Side-chain changes in a nanobody modelled against a DUF4864 protein

The starting design was a nanobody (VHH) modelled against a DUF4864 domain-containing protein from Rhodobacterales, or possibly a single domain of it.

Target sequence: MRFLKILAIVAVMNPLVAQAQVGDQARAYGALERTVLGQMEAFRDGDLTAAFEFASDDIQRYFGSPEVFGMMVARGFSMVVDPEDVTFLDNRPEGRSVWQKVLVKSKSGESFVLDYELVPDSEGWKINAVLPVPASGLSA

Starting nanobody: QVQLQESGGGLVQPGGSLRLSCAASGDISRILFYGWYRQSPGKQRELVATINNFGGTFHVYSVKGRFTISRENAKNAWYLQMNSLKPEDTGVYYCHALSRGRPGSWGQGTQVTVSS

Residues are numbered sequentially along each chain, not by an antibody scheme. All structures and outcomes came from a prediction model and its scoring of the interface, not from experiments.

The nanobody lay across a helical patch of the target and the neighbouring strands. Its Phe33 in CDR1, Thr50, Asn52 and Phe58 in CDR2, and His96 and Leu98 in CDR3 gathered around the target's Tyr62 and Met72. Binder residues Leu32, Asn53 and Phe54 reached toward the strands, where Arg100 formed salt bridges with the target's Glu94 and Glu117. Each round changed the best design so far, called the reference.

1. L32W/L98V enlarged a CDR1 leucine that lay against the target's Ala129 and Leu131, and shortened a CDR3 leucine resting on its Tyr62. The variant was far inferior by the score and could not be placed reliably. Crowding by the indole or the shorter reach of valine may have been responsible, but the two were not separated.

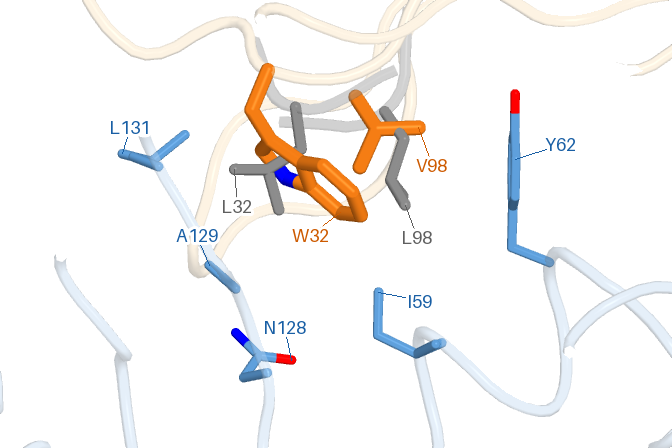
L32W/L98V laid onto the reference pose near target Tyr62, Ala129 and Leu131, with old side chains gray, new ones orange and target residues blue. Throughout, dashed lines are the polar contacts of just the one model drawn; a bond that most other predictions lack is treated as absent in the text.

2. G35S/F58Y added a side chain to a CDR1 glycine that grazed the target's Tyr62, and a hydroxyl to the CDR2 ring covering its Val68, Met71 and Met72. The modelled interface deteriorated sharply, leaving no dependable pose. Both changes added bulk and polarity where there may have been little room.

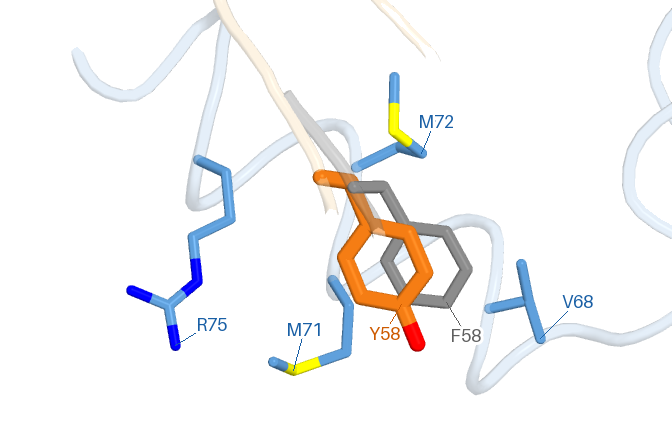
F58Y with target Val68, Met71, Met72 and Arg75.

3. T50D/F54H altered two CDR2 residues. Thr50 had hydrogen-bonded to the target's Tyr62 and touched Met72, while Phe54 lay among its Phe77, Met79, Leu114, Val130, Leu131 and Pro132. The pair was predicted to diminish binding greatly, and the pose became uncertain. Burying a carboxylate or a polar ring against hydrophobic groups is costly, so either could have contributed.

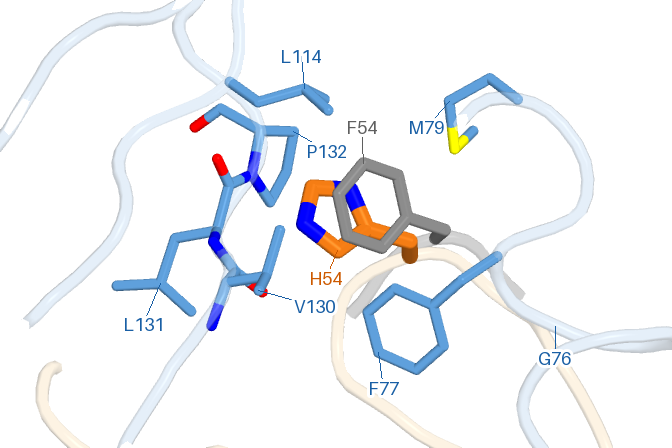
F54H laid onto the reference pose near target Phe77, Met79, Leu114 and Pro132.

4. Y34M replaced a CDR1 tyrosine that had no consistent contact with the target. The change was expected to hurt, and no trustworthy pose emerged. The contacts offered no explanation, though the tyrosine may have supported the nanobody's own structure.

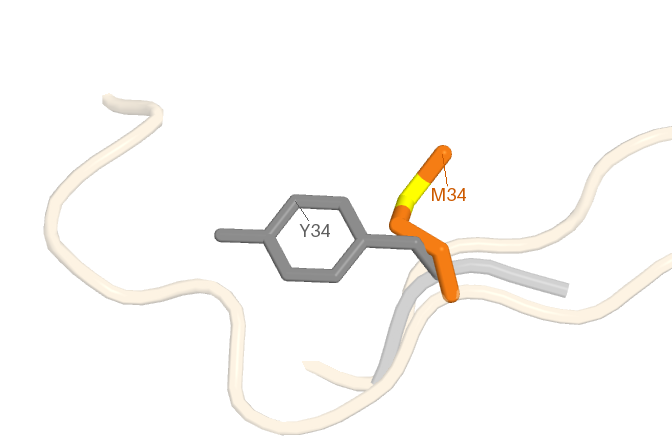
Y34M, with no target residue close enough to be drawn.

5. F58A removed the CDR2 ring that covered the target's Val68, Met71 and Met72. The modelled interface improved greatly, and this variant became the reference. Alanine still touched the same residues. Elsewhere, the binder's Phe33 reached target Ile59, its Gly35 backbone hydrogen-bonded to Tyr62, and its framework Tyr37 bonded to the backbone of Tyr62. The binder's Phe54 gave up target Leu114 and Val130. The large ring had probably propped the nanobody away from the helical patch, and a methyl group let it settle.

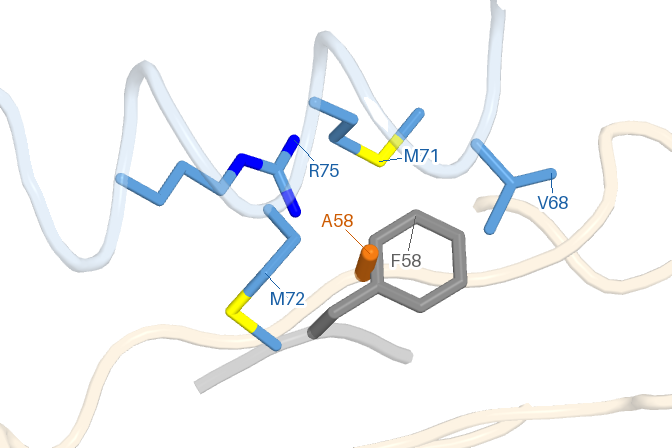
F58A with target Val68, Met71, Met72 and Arg75.

6. Y34M/R102G replaced Tyr34, which now brushed the target's Tyr62, and a CDR3 arginine with no lasting target contact. By the score, the result was far inferior to the reference. Met34 made a backbone hydrogen bond to Tyr62, and Gly102 stayed clear of the target. The binder's Phe54 regained target Leu114, while its His59 left Met71. Y34M was a plausible culprit given round 4, but the share of R102G was unknown.

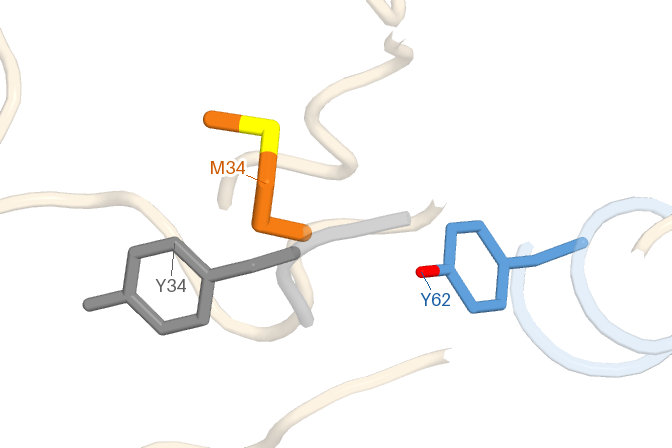
Y34M with target Tyr62.

7. L32P/A58F put proline in place of the leucine touching the target's Ala129, and restored the ring where alanine met its Val68, Met71 and Met72. This combination was expected to hurt badly. Both new residues kept those partners, but the binder's His59 lost Met71. Its Arg30 gained a salt bridge to target Glu94 and contact with Trp99, while approaching the like-charged Arg92. Undoing F58A probably cost much, and proline may also have strained CDR1.

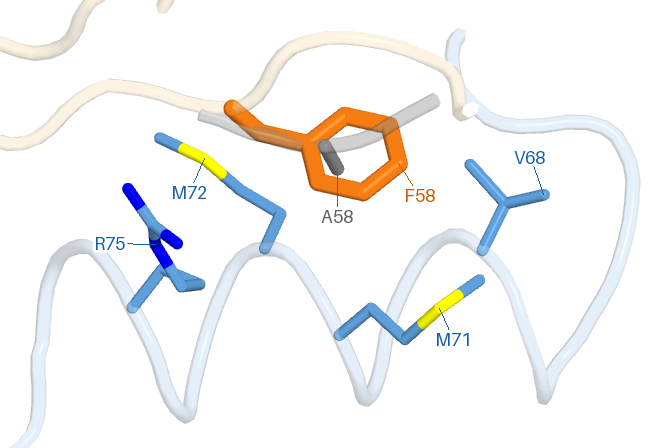
A58F with target Val68, Met71, Met72 and Arg75.

8. N52H exchanged a CDR2 asparagine that touched the target's Met72 and Phe77 and hydrogen-bonded to the backbone of Gly76. Predicted binding diminished steeply. Histidine kept the packing but not the hydrogen bond. The binder's Thr57 gained a bond to target Arg75, but Phe33 lost target Ile59 and Phe77, and the Gly35 backbone let go of Tyr62. The larger ring seemed to unsettle neighbouring CDR1.

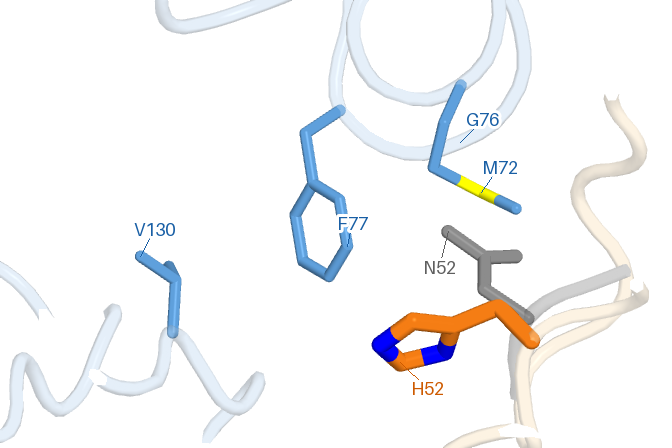
N52H with target Met72, Gly76, Phe77 and Val130.

9. A58F/P103S replaced the alanine facing the target's Val68, Met71 and Met72, along with a CDR3 proline that made no steady contact. The modelled interface deteriorated severely. Phe58 touched only the methionines, and Ser103 did not engage. The binder's Asn53 and Phe54 gained contacts with target Pro132, Leu114 and Val130, while its Gly35, Tyr37 and Leu47 lost contacts with Tyr62. This partly reversed the shift of round 5 and suggested the ring again, although P103S was not tested alone.

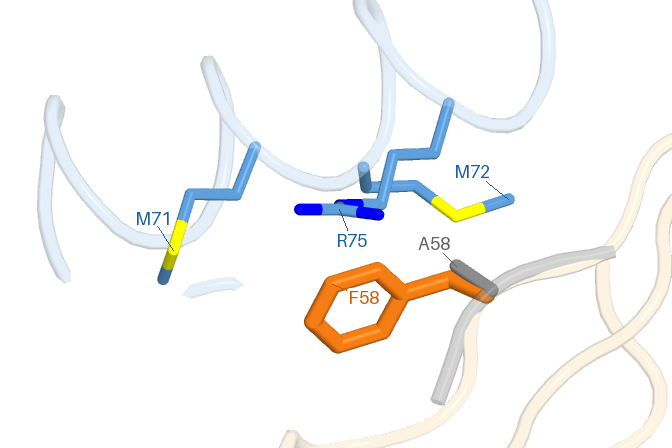
A58F near target Met71, Met72 and Arg75, with the old binder laid onto the new pose.

10. F33I replaced the CDR1 ring nestled among the target's Ile59, Tyr62, Phe63, Met72 and Phe77. A large drop in binding was predicted, and the model found no convincing placement. Isoleucine is hydrophobic too, but its short, branched shape probably could not fill this aromatic-rich site.

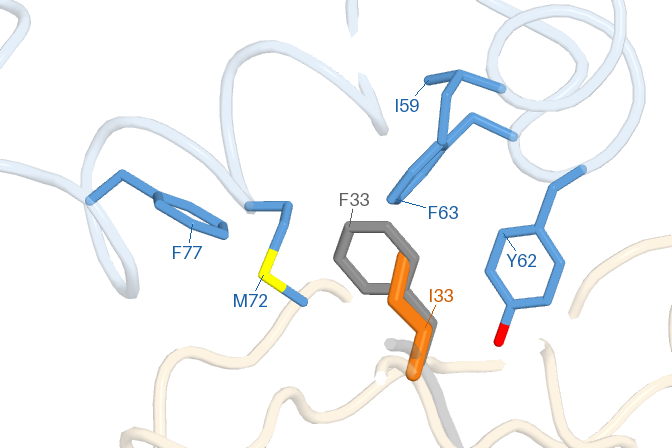
F33I laid onto the reference pose near target Ile59, Tyr62, Phe63, Met72 and Phe77.

11. Y34H put a smaller ring at the position brushing the target's Tyr62. The variant was inferior by the score. Histidine touched Tyr62 just as lightly, but the binder's Thr50 lost target Phe63 and His59 lost Met71, while Phe54 picked up Leu114. The effect looked indirect, as though Tyr34 helped position its neighbours.

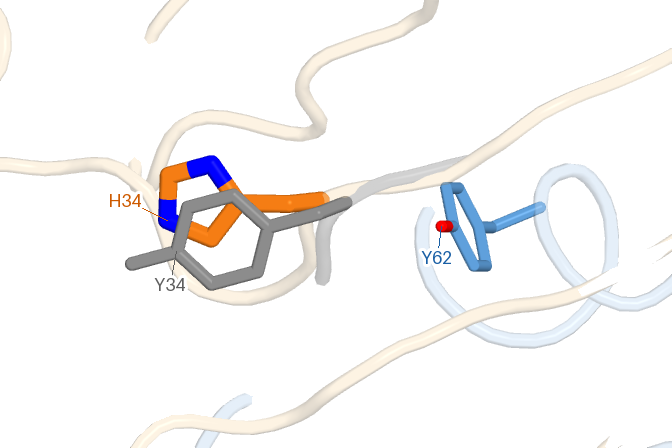
Y34H with target Tyr62.

12. L32F enlarged the CDR1 leucine resting on the target's Ala129. The change was expected to hurt considerably. Phenylalanine kept Ala129 and added Leu131, but the binder's framework Leu47 lost target Tyr62. Extra bulk against the strand may have tilted the nanobody away from the helical patch.

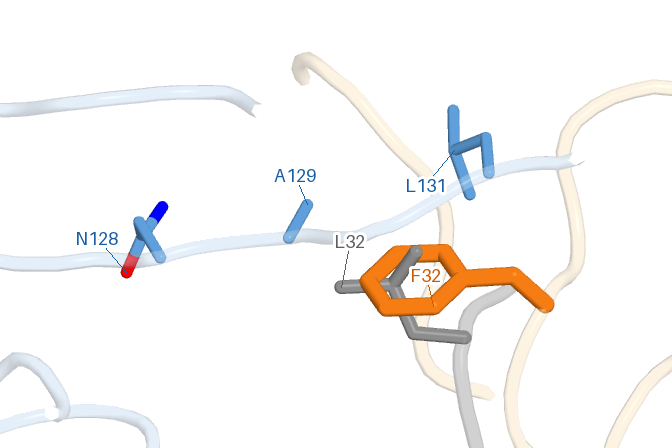
L32F with target Asn128, Ala129 and Leu131.

13. F33W/A58F enlarged both the ring among the target's Ile59, Tyr62, Phe63, Met72 and Phe77 and the alanine beside its Val68, Met71 and Met72. The design was far inferior by the score, with no reliable pose. Tryptophan may have overfilled its site, but the return of Phe58 could account for the loss by itself.

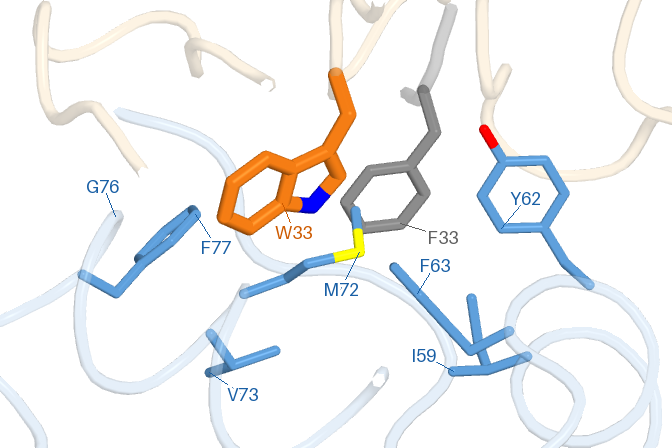
F33W with target Ile59, Tyr62, Phe63, Met72 and Phe77.

14. H59F swapped a CDR2 histidine lying on the target's Met71 for a nonpolar ring. Predicted binding was essentially unchanged, and the reference was kept. Phenylalanine only skimmed target Val68, Met71 and Arg75, and the binder's Lys64 came near the like-charged Arg75. The position appeared peripheral and able to accept either ring.

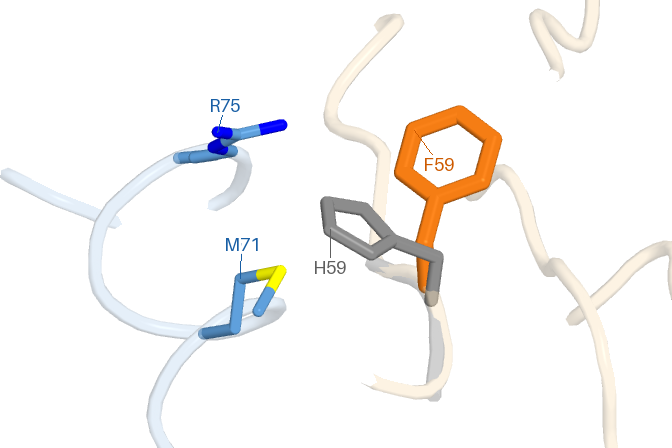
H59F with target Met71 and Arg75.

15. Y34F removed only the hydroxyl from the tyrosine at the edge of the target's Tyr62. The modelled interface deteriorated. Phe34 formed a backbone hydrogen bond to Tyr62, but the shifts of round 11 recurred: the binder's Thr50 and His59 lost target Phe63 and Met71, and Phe54 gained Leu114. As methionine, histidine and phenylalanine all fell short, the whole phenol group seemed to matter, perhaps within the nanobody itself.

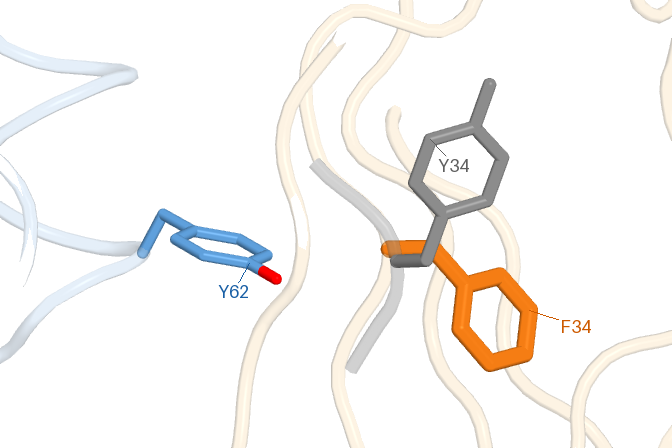
Y34F with target Tyr62.

16. F33L placed leucine in the site lined by the target's Ile59, Tyr62, Phe63, Met72 and Phe77. It was predicted to diminish binding markedly. Leucine reached only Tyr62 and Phe63. The binder's Leu32 and Phe54 gained target Leu131 and Leu114, but His59 lost Met71 and Lys64 neared Arg75. As with isoleucine, an aliphatic side chain apparently lacked the breadth of the ring.

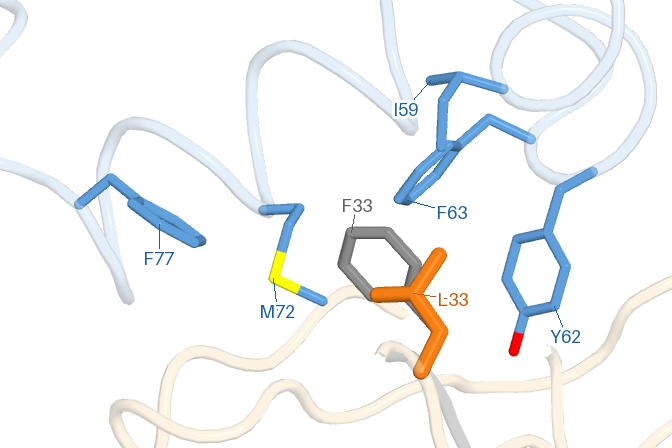
F33L with target Ile59, Tyr62, Phe63, Met72 and Phe77.

17. G56A/R102G added a methyl group to a CDR2 glycine that grazed the target's Met72, Arg75 and Gly76, and removed the CDR3 arginine side chain that had no steady partner. The pair was predicted to boost binding and became the reference. Ala56 rested on target Arg75, the binder's Thr57 hydrogen-bonded to that arginine, and Gly102 remained out of contact. The binder's Phe33, Asn52 and Phe54 all lost target Phe77. A closer fit around Arg75 was a plausible reason for the gain, but neither change was tested alone.

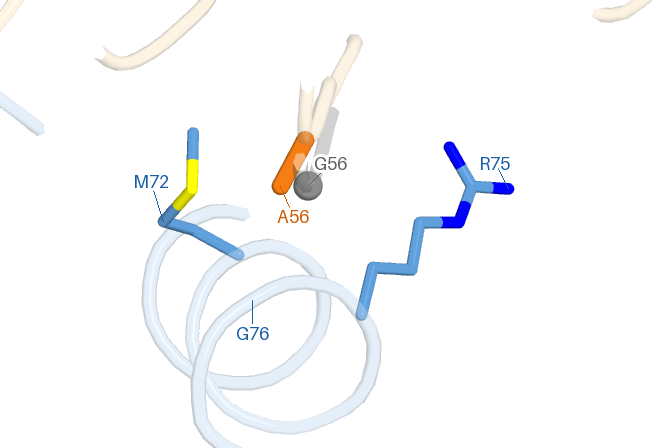
G56A with target Met72, Arg75 and Gly76.

The best design overall carried G56A/F58A/R102G. It was far superior to the start by the score, and its interface was predicted with confidence.

Final nanobody: QVQLQESGGGLVQPGGSLRLSCAASGDISRILFYGWYRQSPGKQRELVATINNFGATAHVYSVKGRFTISRENAKNAWYLQMNSLKPEDTGVYYCHALSRGGPGSWGQGTQVTVSS

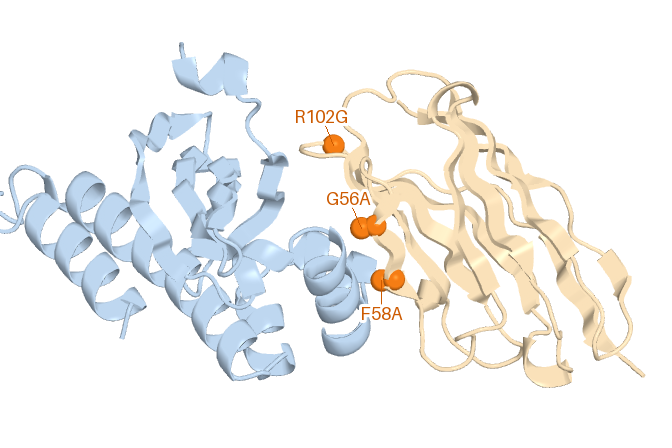
The whole final complex, with the target pale blue, the binder pale orange and side chains that differ from the start as orange spheres.

The predictions favored a binder seated closely around the target's Tyr62. In the final model, the binder's Tyr37, Leu47, Thr50, His96 and Leu98 surrounded that residue, with hydrogen bonds from Tyr37, Thr50 and the backbones of Tyr34 and Gly35. Phe33 covered the target's Tyr62, Phe63 and Met72, while Arg100 kept its salt bridges to target Glu94 and Glu117, although that arginine was never varied.

Among the residues tried, the predictions preferred phenylalanine at binder position 33, tyrosine at 34, asparagine at 52 and leucine at 32. Facing the target's Val68, Met71 and Met72, they favored a small side chain at 58, the clearest single gain. Ala56 and Thr57 fitted against the target's Arg75, though the alanine shared its result with Gly102. Position 59 accepted histidine or phenylalanine.

The predictions argued against an aromatic ring at 58 or 32, an aliphatic residue at 33, histidine at 52, and replacing Tyr34 merely because it made little direct contact. Added contacts with the target's Leu114 or Leu131 never came with an improvement, and those with Phe77 could be given up. What this target rewarded in the models was a snug fit to its helical patch.